Shaping a nanobody against a DUF1652 protein

The starting design is a nanobody set against a DUF1652 domain-containing protein from Pseudomonadaceae, gripping it mainly through CDR2. All structures and binding changes here are a computational model's predictions, not observations.

Target: MNPPSCHDVAELLHRSYPLFDFTCDRQEDGRYLISLQSRYTSTPRTNVIGIHGNELRTDRQVRDLGMELICGLM

Starting binder: EVQLVESGGGLVQPGGSLRLSCTTSTSIDNIFRTGWYRQAPGKQRELVASISRRGYIMYADSMKGRFTISRDNARNTVFLEMNNLTTEDTAVYYCNAKVLGEDGPIPHYWGQGTQVTVSS

Numbering is sequential along each chain, rather than by an antibody scheme. Binder Ile57 and Tyr59 pair backbone to backbone with the target strand at Ile49 and Asn47, while binder Tyr56 and Met58 lie between that strand and a target helix. CDR1 and CDR3 meet the target from Glu68 to Met74. Substitutions are always in the binder, and each mutant is built on the reference, the best design so far.

1. Q: In CDR2, Arg54 forms salt bridges with target Glu55 and Glu68, and Tyr56 rests on Gly50, Ile51 and Leu65. In CDR3, Ile106 touches target Cys71. Are Arg54Asp, Tyr56Ser and Ile106Glu worth keeping? A: No, predicted binding declines sharply. No reliable pose emerges. Aspartate probably repels the glutamates, and serine cannot cover what the ring did.

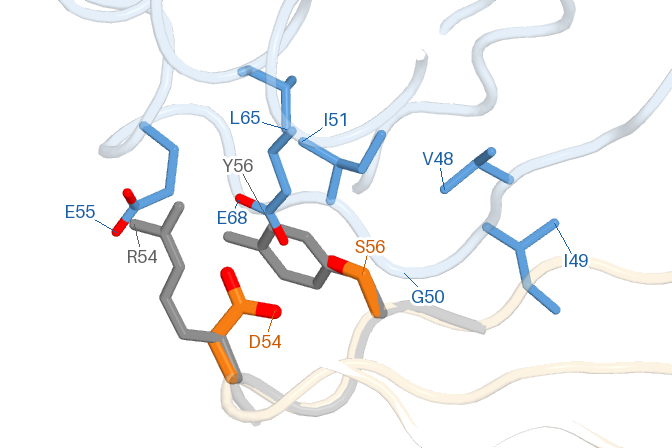
Tyr56Ser and Arg54Asp overlaid on the reference pose, with old side chains gray, new ones orange, and target residues, including Ile51, Glu55 and Glu68, blue. In every panel, a dashed line is a polar contact in that particular model; some don't hold up in repeat predictions, and the text doesn't count them.

2. Q: Met58 lies against target Thr46, Val48, Leu69, Gly72 and Leu73; Asn30 (CDR1) and Asp103 (CDR3) have no lasting partners. Do Asn30Gly, Met58Phe and Asp103Thr make a better or worse binder? A: Neither; it is predicted to stay comparable, and the reference stands. Phe58 keeps Thr46, Val48 and Leu69, while binder Arg33 engages Gly72 and Tyr56 reaches Val48. This greasy patch appears to accept a ring.

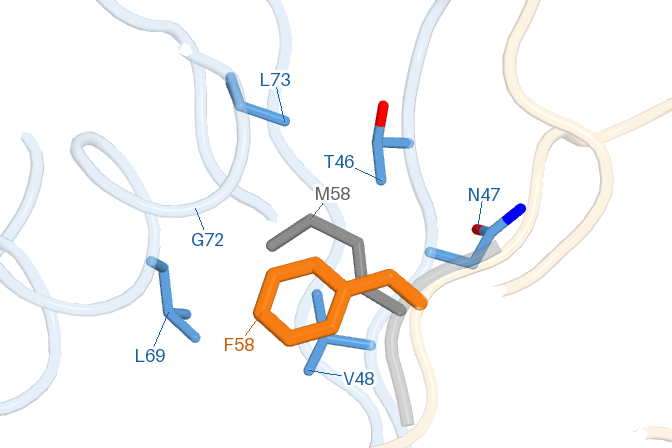
Met58Phe beside target Thr46, Val48 and Leu69.

3. Q: Arg33 (CDR1) grazes target Glu68 and Gly72, Arg54 pairs with the glutamates, and Lys98 (CDR3) leans on Gly72. True or false: Arg33Asn, Arg54Asn and Lys98Arg would outperform the reference? A: False, the model has them roughly tied, so nothing is adopted. Asn33 only brushes Gly72 and Asn54 disengages, but Arg98 hydrogen-bonds to the target's Cys71 backbone. The salt bridges may be dispensable here, or their loss offset.

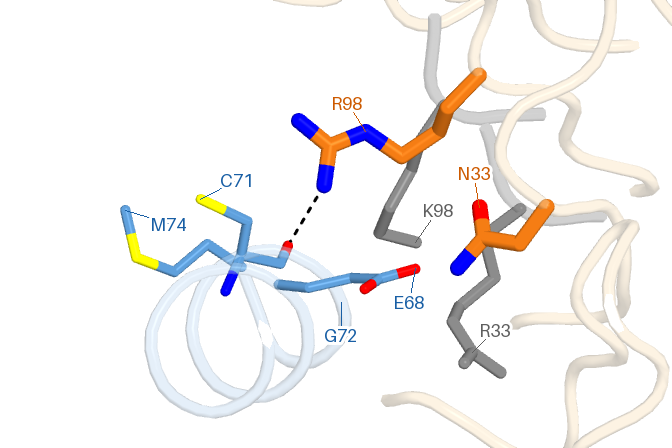
Lys98Arg and Arg33Asn near target Glu68, Cys71 and Gly72.

4. Q: Tyr56 and Met58 sit between the target's strand and helix, and Lys98 touches its Gly72. Verdict on Tyr56Thr, Met58Thr and Lys98Leu? A: Strongly detrimental, by prediction. The model cannot place this mutant with confidence. Short threonines probably leave the central hydrophobic surface uncovered.

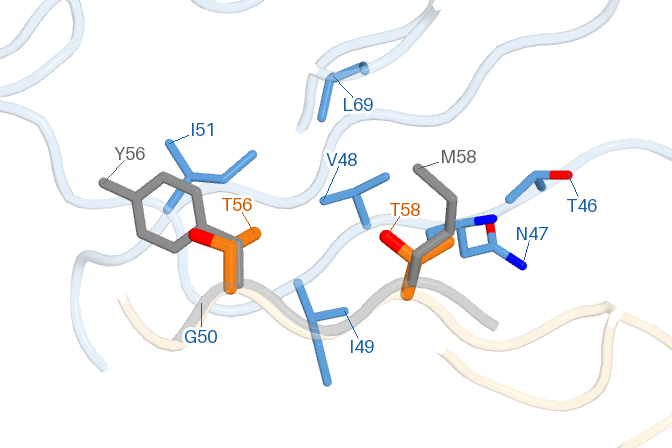
Tyr56Thr and Met58Thr overlaid on the reference pose, near target Val48, Ile51 and Leu69.

5. Q: Ile57 pairs with target Ile49, Met58 covers the Val48 patch, and His108 (CDR3) hydrogen-bonds to the Met74 backbone. Do Ile57Lys, Met58Glu and His108Val give the target a stronger partner? A: No, a much weaker one is expected. No convincing pose results. Burying glutamate among nonpolar side chains is a likely cost, and valine cannot supply histidine's hydrogen bond.

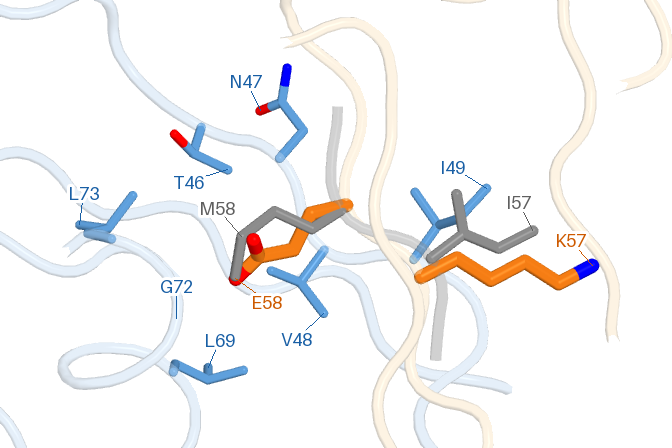
Met58Glu and Ile57Lys beside target Val48, Ile49 and Leu69.

6. Q: Phe32 (CDR1) rests on target Glu68, Met58 covers the Val48 patch, and Asp103 is unengaged. Are Phe32Leu, Met58Phe and Asp103Thr worth keeping? A: Yes, predicted binding improves, and this becomes the reference. Phe58 contacts target Thr46, Val48, Leu69 and Gly72, and binder Tyr56 gains Glu68; Leu32 and Thr103 hold nothing steadily. The ring may fill the patch well, but mutant 2 shared the changes at 58 and 103 and only tied, so context matters.

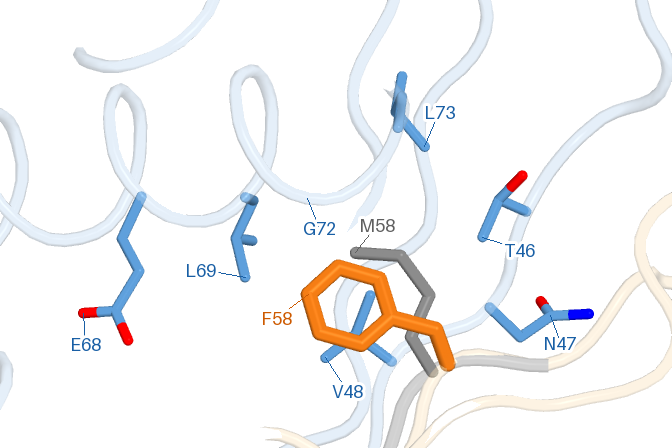
Met58Phe among target Thr46, Val48, Leu69 and Gly72.

7. Q: In CDR1, Leu32 and Thr34 lack steady partners, while Arg33 now touches target Gly72 and hydrogen-bonds to the Cys71 and Met74 backbones. Do Leu32Phe, Arg33Thr and Thr34Val make a better or worse binder? A: A better one in the model, and all are carried forward. Phe32 spreads over target Glu68, Cys71 and Gly72, though Thr33 and Val34 make no lasting contact. Binder Lys98 gains Met74 and a hydrogen bond to the Gly72 backbone, and Ile106 regains Cys71. Removing arginine may let these neighbours settle onto the helix end.

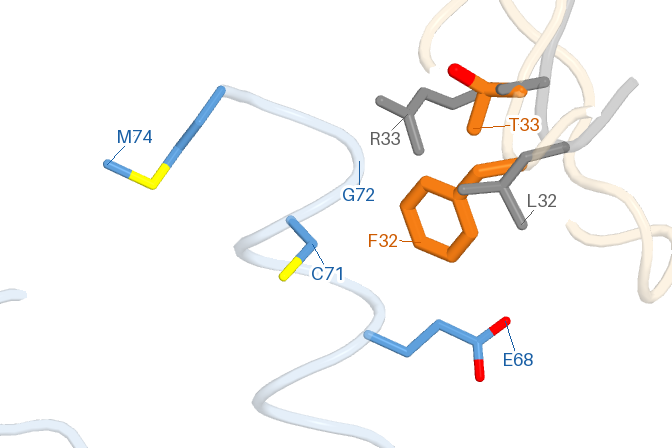
Leu32Phe and Arg33Thr near target Glu68, Cys71, Gly72 and Met74.

8. Q: Thr33 and Arg53 (CDR2) have no steady partners, and His108 bonds to the target's Met74 backbone. True or false: Thr33Ile, Arg53Asn and His108Asn would outperform the reference? A: True, the prediction favors this mutant, which becomes the reference. Ile33 settles on target Gly72, Asn108 preserves the Met74 bond and Asn53 stays unengaged, although binder Lys98 loses its hydrogen bond. Glycine leaves room for close nonpolar packing, which may help, but no substitution is isolated.

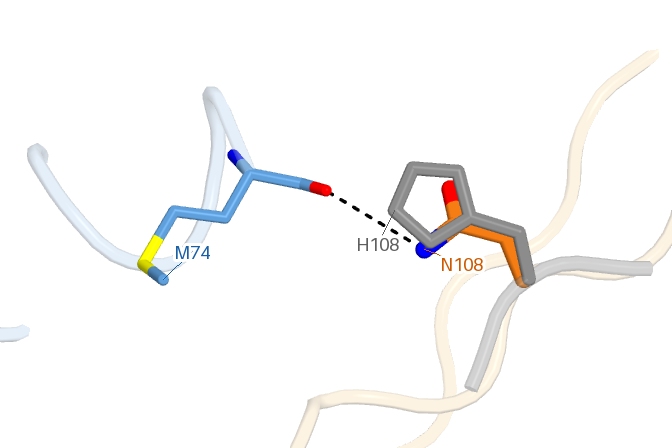
His108Asn beside target Met74.

9. Q: Phe32 covers target Glu68, Cys71 and Gly72, Arg54 bridges the glutamates, and Ile106 touches Cys71 and Met74. Verdict on Phe32Val, Arg54Trp and Ile106Phe? A: Detrimental, as computed. Val32 loses contact, Trp54 merely skims Glu68, and Phe106 retains only Cys71. Binder Tyr56 and Lys98 also shed contacts, suggesting a looser fit along the helix.

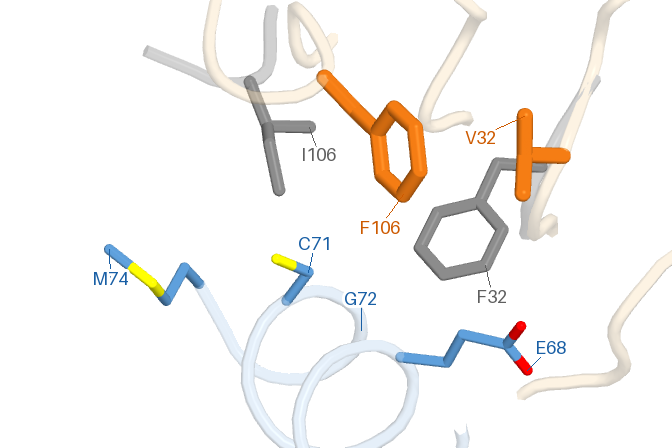
Phe32Val and Ile106Phe near target Glu68, Cys71 and Met74.

10. Q: Binder Gly55 (CDR2) grazes target Ile49 and Gly50. Tyr56 now spans Val48, Gly50, Ile51, Leu65 and Glu68 and hydrogen-bonds to target Glu55, while Ile106 meets Cys71 and Met74. Do Gly55Phe, Tyr56Thr and Ile106Gln give a stronger partner? A: No, a far weaker one is predicted. Thr56 holds only Ile51, and Phe55 and Gln106 find no steady partner. Losing tyrosine's reach probably hurts, and replacing glycine may strain the loop.

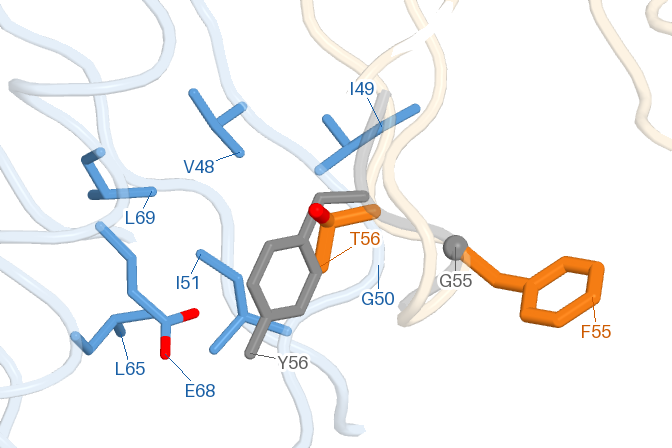
Tyr56Thr and Gly55Phe near target Ile49, Gly50 and Ile51.

11. Q: Phe32 lies on the target helix, Arg54 bridges Glu55 and Glu68, and Tyr59 pairs with Asn47 while touching Ile49. Are Phe32Tyr, Arg54Lys and Tyr59His worth keeping? A: No, modelled binding declines. Tyr32 hydrogen-bonds to the Glu68 backbone but leaves Cys71 and Gly72. Lys54 bridges only Glu68, and His59 keeps the strand pairing but loses Ile49. Each conservative change gives up some coverage, and these losses may add up.

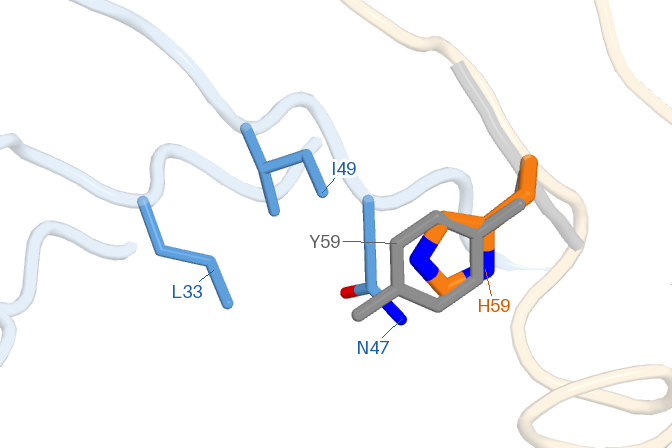
Tyr59His beside target Leu33, Asn47 and Ile49.

12. Q: Tyr56 links the target's strand and helix, Lys98 touches its Gly72 and Met74, and Ile106 its Cys71 and Met74. Do Tyr56Ser, Lys98Trp and Ile106Trp make a better or worse binder? A: A much worse one, according to the model. The pose becomes uncertain. Serine likely leaves a gap, and the tryptophans may crowd the helix end.

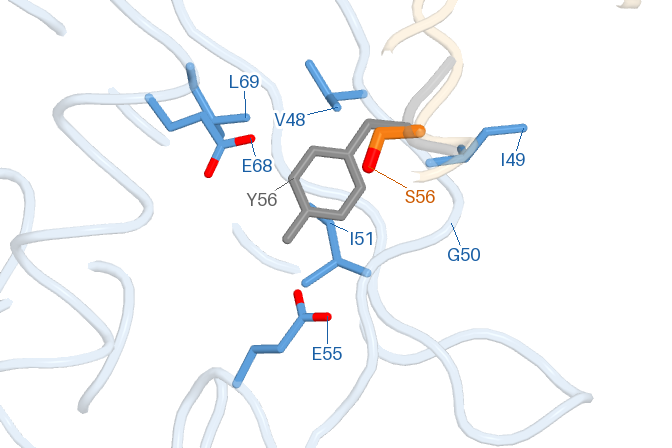
Tyr56Ser overlaid on the reference pose, near target Val48, Ile51 and Glu68.

13. Q: Tyr56 and Phe58 cover the surface around target Val48, and Ile106 meets Cys71 and Met74. True or false: Tyr56Arg, Phe58Asp and Ile106Val would outperform the reference? A: False, they are expected to underperform badly. No dependable pose is found. As in mutant 5, an acid at 58 is probably costly to bury, and arginine may fit poorly where a flat ring lay.

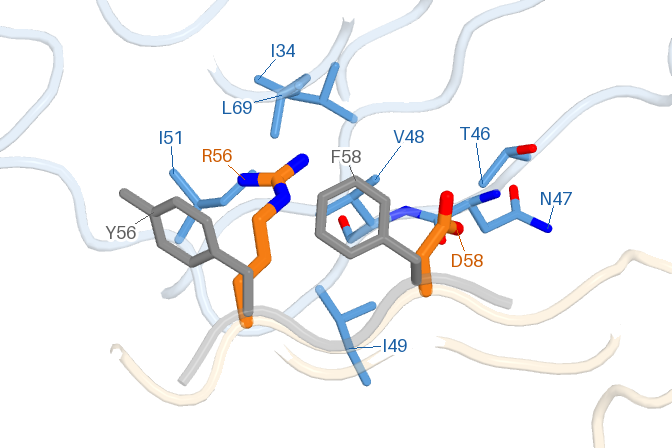
Tyr56Arg and Phe58Asp overlaid on the reference pose, near target Val48, Ile51 and Leu69.

14. Q: Arg54 bridges the target glutamates, Tyr56 reaches from Val48 to Glu68, and Phe58 covers Thr46, Val48, Leu69 and Gly72. Verdict on Arg54Pro, Tyr56His and Phe58Leu? A: Detrimental in the prediction. Leu58 keeps those partners, and His56 hydrogen-bonds to target Glu55 and Glu68 but loses Val48 and Gly50. Pro54 hardly reaches Glu68, and binder Phe32, Ile33 and Lys98 all leave Gly72. New hydrogen bonds apparently cannot repay the lost packing and salt bridges.

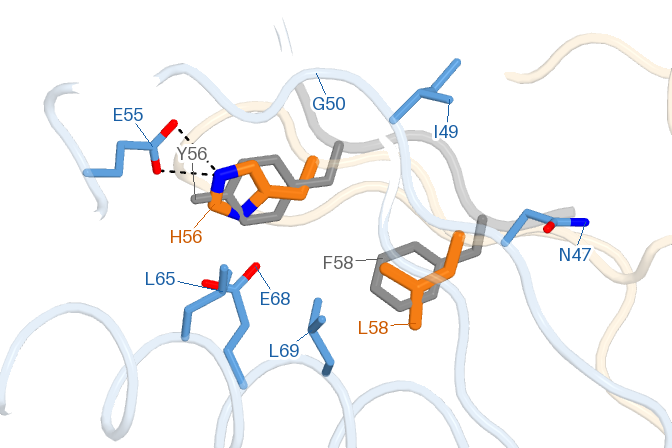
Tyr56His and Phe58Leu near target Glu55, Leu65, Glu68 and Leu69.

15. Q: Asn30 is unengaged, Phe58 fills the patch by target Leu69, and Asn108 bonds to the Met74 backbone. Do Asn30Ser, Phe58Met and Asn108His give a stronger partner? A: No, the computed partner is far weaker. Ser30 stays unengaged and Met58 even adds target Leu73, but His108 only brushes Met74. Binder Phe32 and Ile33 come off Gly72, so the original residues at 58 and 108 may no longer suit the remodelled CDR1. The contacts only partly explain so large a drop.

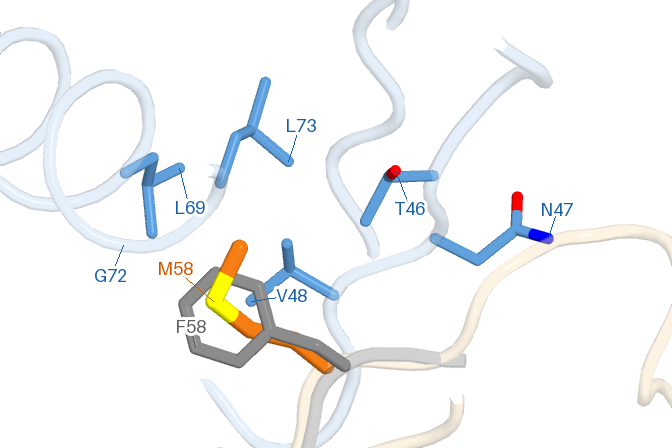
Phe58Met beside target Val48, Leu69, Gly72 and Leu73.

16. Q: Ile33 rests on target Gly72, Arg54 bridges the glutamates, and Lys98 touches Gly72 and Met74. Are Ile33Ser, Arg54Asn and Lys98Ser worth keeping? A: No, predicted binding falls steeply. Asn54 hydrogen-bonds to Glu68, but neither serine holds the target, and binder Phe32 lets go of the helix. Since mutant 3 tolerated Asn54, lost packing around Gly72 is the likelier cause.

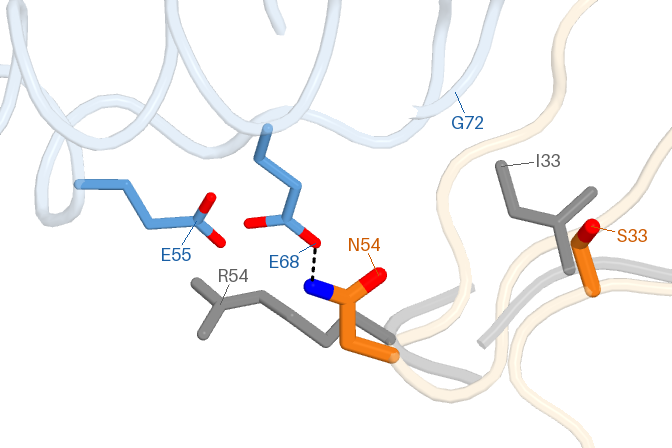
Arg54Asn and Ile33Ser near target Glu55, Glu68 and Gly72.

17. Q: Ile57 and Tyr59 pair with and lean on the target strand, while Phe58 reaches across to the helix. Do Ile57Tyr, Phe58Leu and Tyr59Val make a better or worse binder? A: A worse one, as modelled. The backbone pairing survives and Tyr57 still touches target Ile49, but Val59 loses its packing. Leu58 lets go of Leu69 and Gly72, and binder Phe32 leaves Cys71 and Gly72. Strand pairing alone seems insufficient.

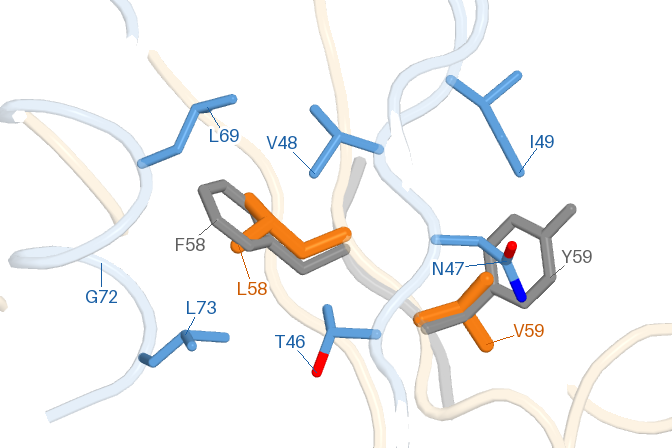
Phe58Leu and Tyr59Val near target Asn47, Val48, Ile49 and Leu69.

18. Q: Phe58 spans the target's strand and helix, while Lys98 and Ile106 touch Gly72 and Cys71 respectively and share Met74. True or false: Phe58Ala, Lys98Val and Ile106Leu would outperform the reference? A: False, they are predicted to fall far short. Ala58 retains only Val48, Val98 disengages, and Leu106 just grazes Glu68. Binder Phe32 and Ile33 also leave Gly72, suggesting that the contacts around the helix end depend on one another.

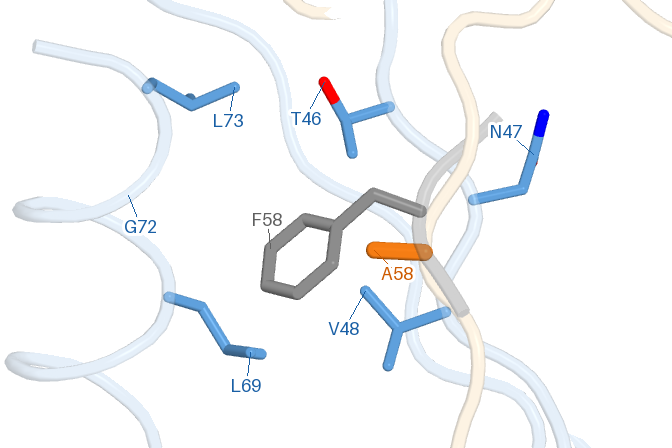
Phe58Ala beside target Thr46, Val48, Leu69 and Gly72.

The best design is mutant 8, predicted to bind far better than the start and with a confidently modelled interface. It carries Arg33Ile, Thr34Val, Arg53Asn, Met58Phe, Asp103Thr and His108Asn.

Final binder: EVQLVESGGGLVQPGGSLRLSCTTSTSIDNIFIVGWYRQAPGKQRELVASISNRGYIFYADSMKGRFTISRDNARNTVFLEMNNLTTEDTAVYYCNAKVLGETGPIPNYWGQGTQVTVSS

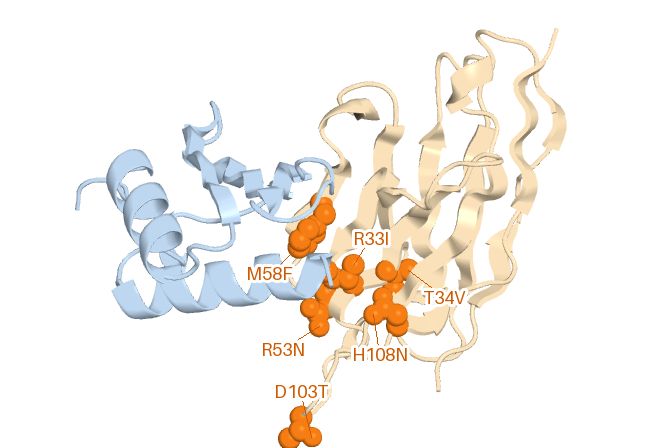
The final complex, with the target pale blue, the binder pale orange, and side chains that differ from the start as orange spheres.

The predictions favor an aromatic CDR2 core: Tyr56 spanning target Val48, Ile51 and Leu65 while hydrogen-bonding to Glu55, and Phe58 covering Thr46, Val48, Leu69 and Gly72. Binder Ile57 and Tyr59 supply backbone pairing and packing along the target strand, extended by framework Asp61 at target Arg45 and Asn47. Arg54 complements target Glu55 and Glu68, though one mutant tied without it.

Around target Cys71, Gly72 and Met74, the model favors close packing from binder Phe32, Ile33, Ile106 and the long Lys98 side chain, with Asn108 bonding to the Met74 backbone. It disfavors mutants with small or charged residues at 56 or 58, and those that pull CDR1 off Gly72. Because substitutions always came in groups, these preferences are inferred from combinations.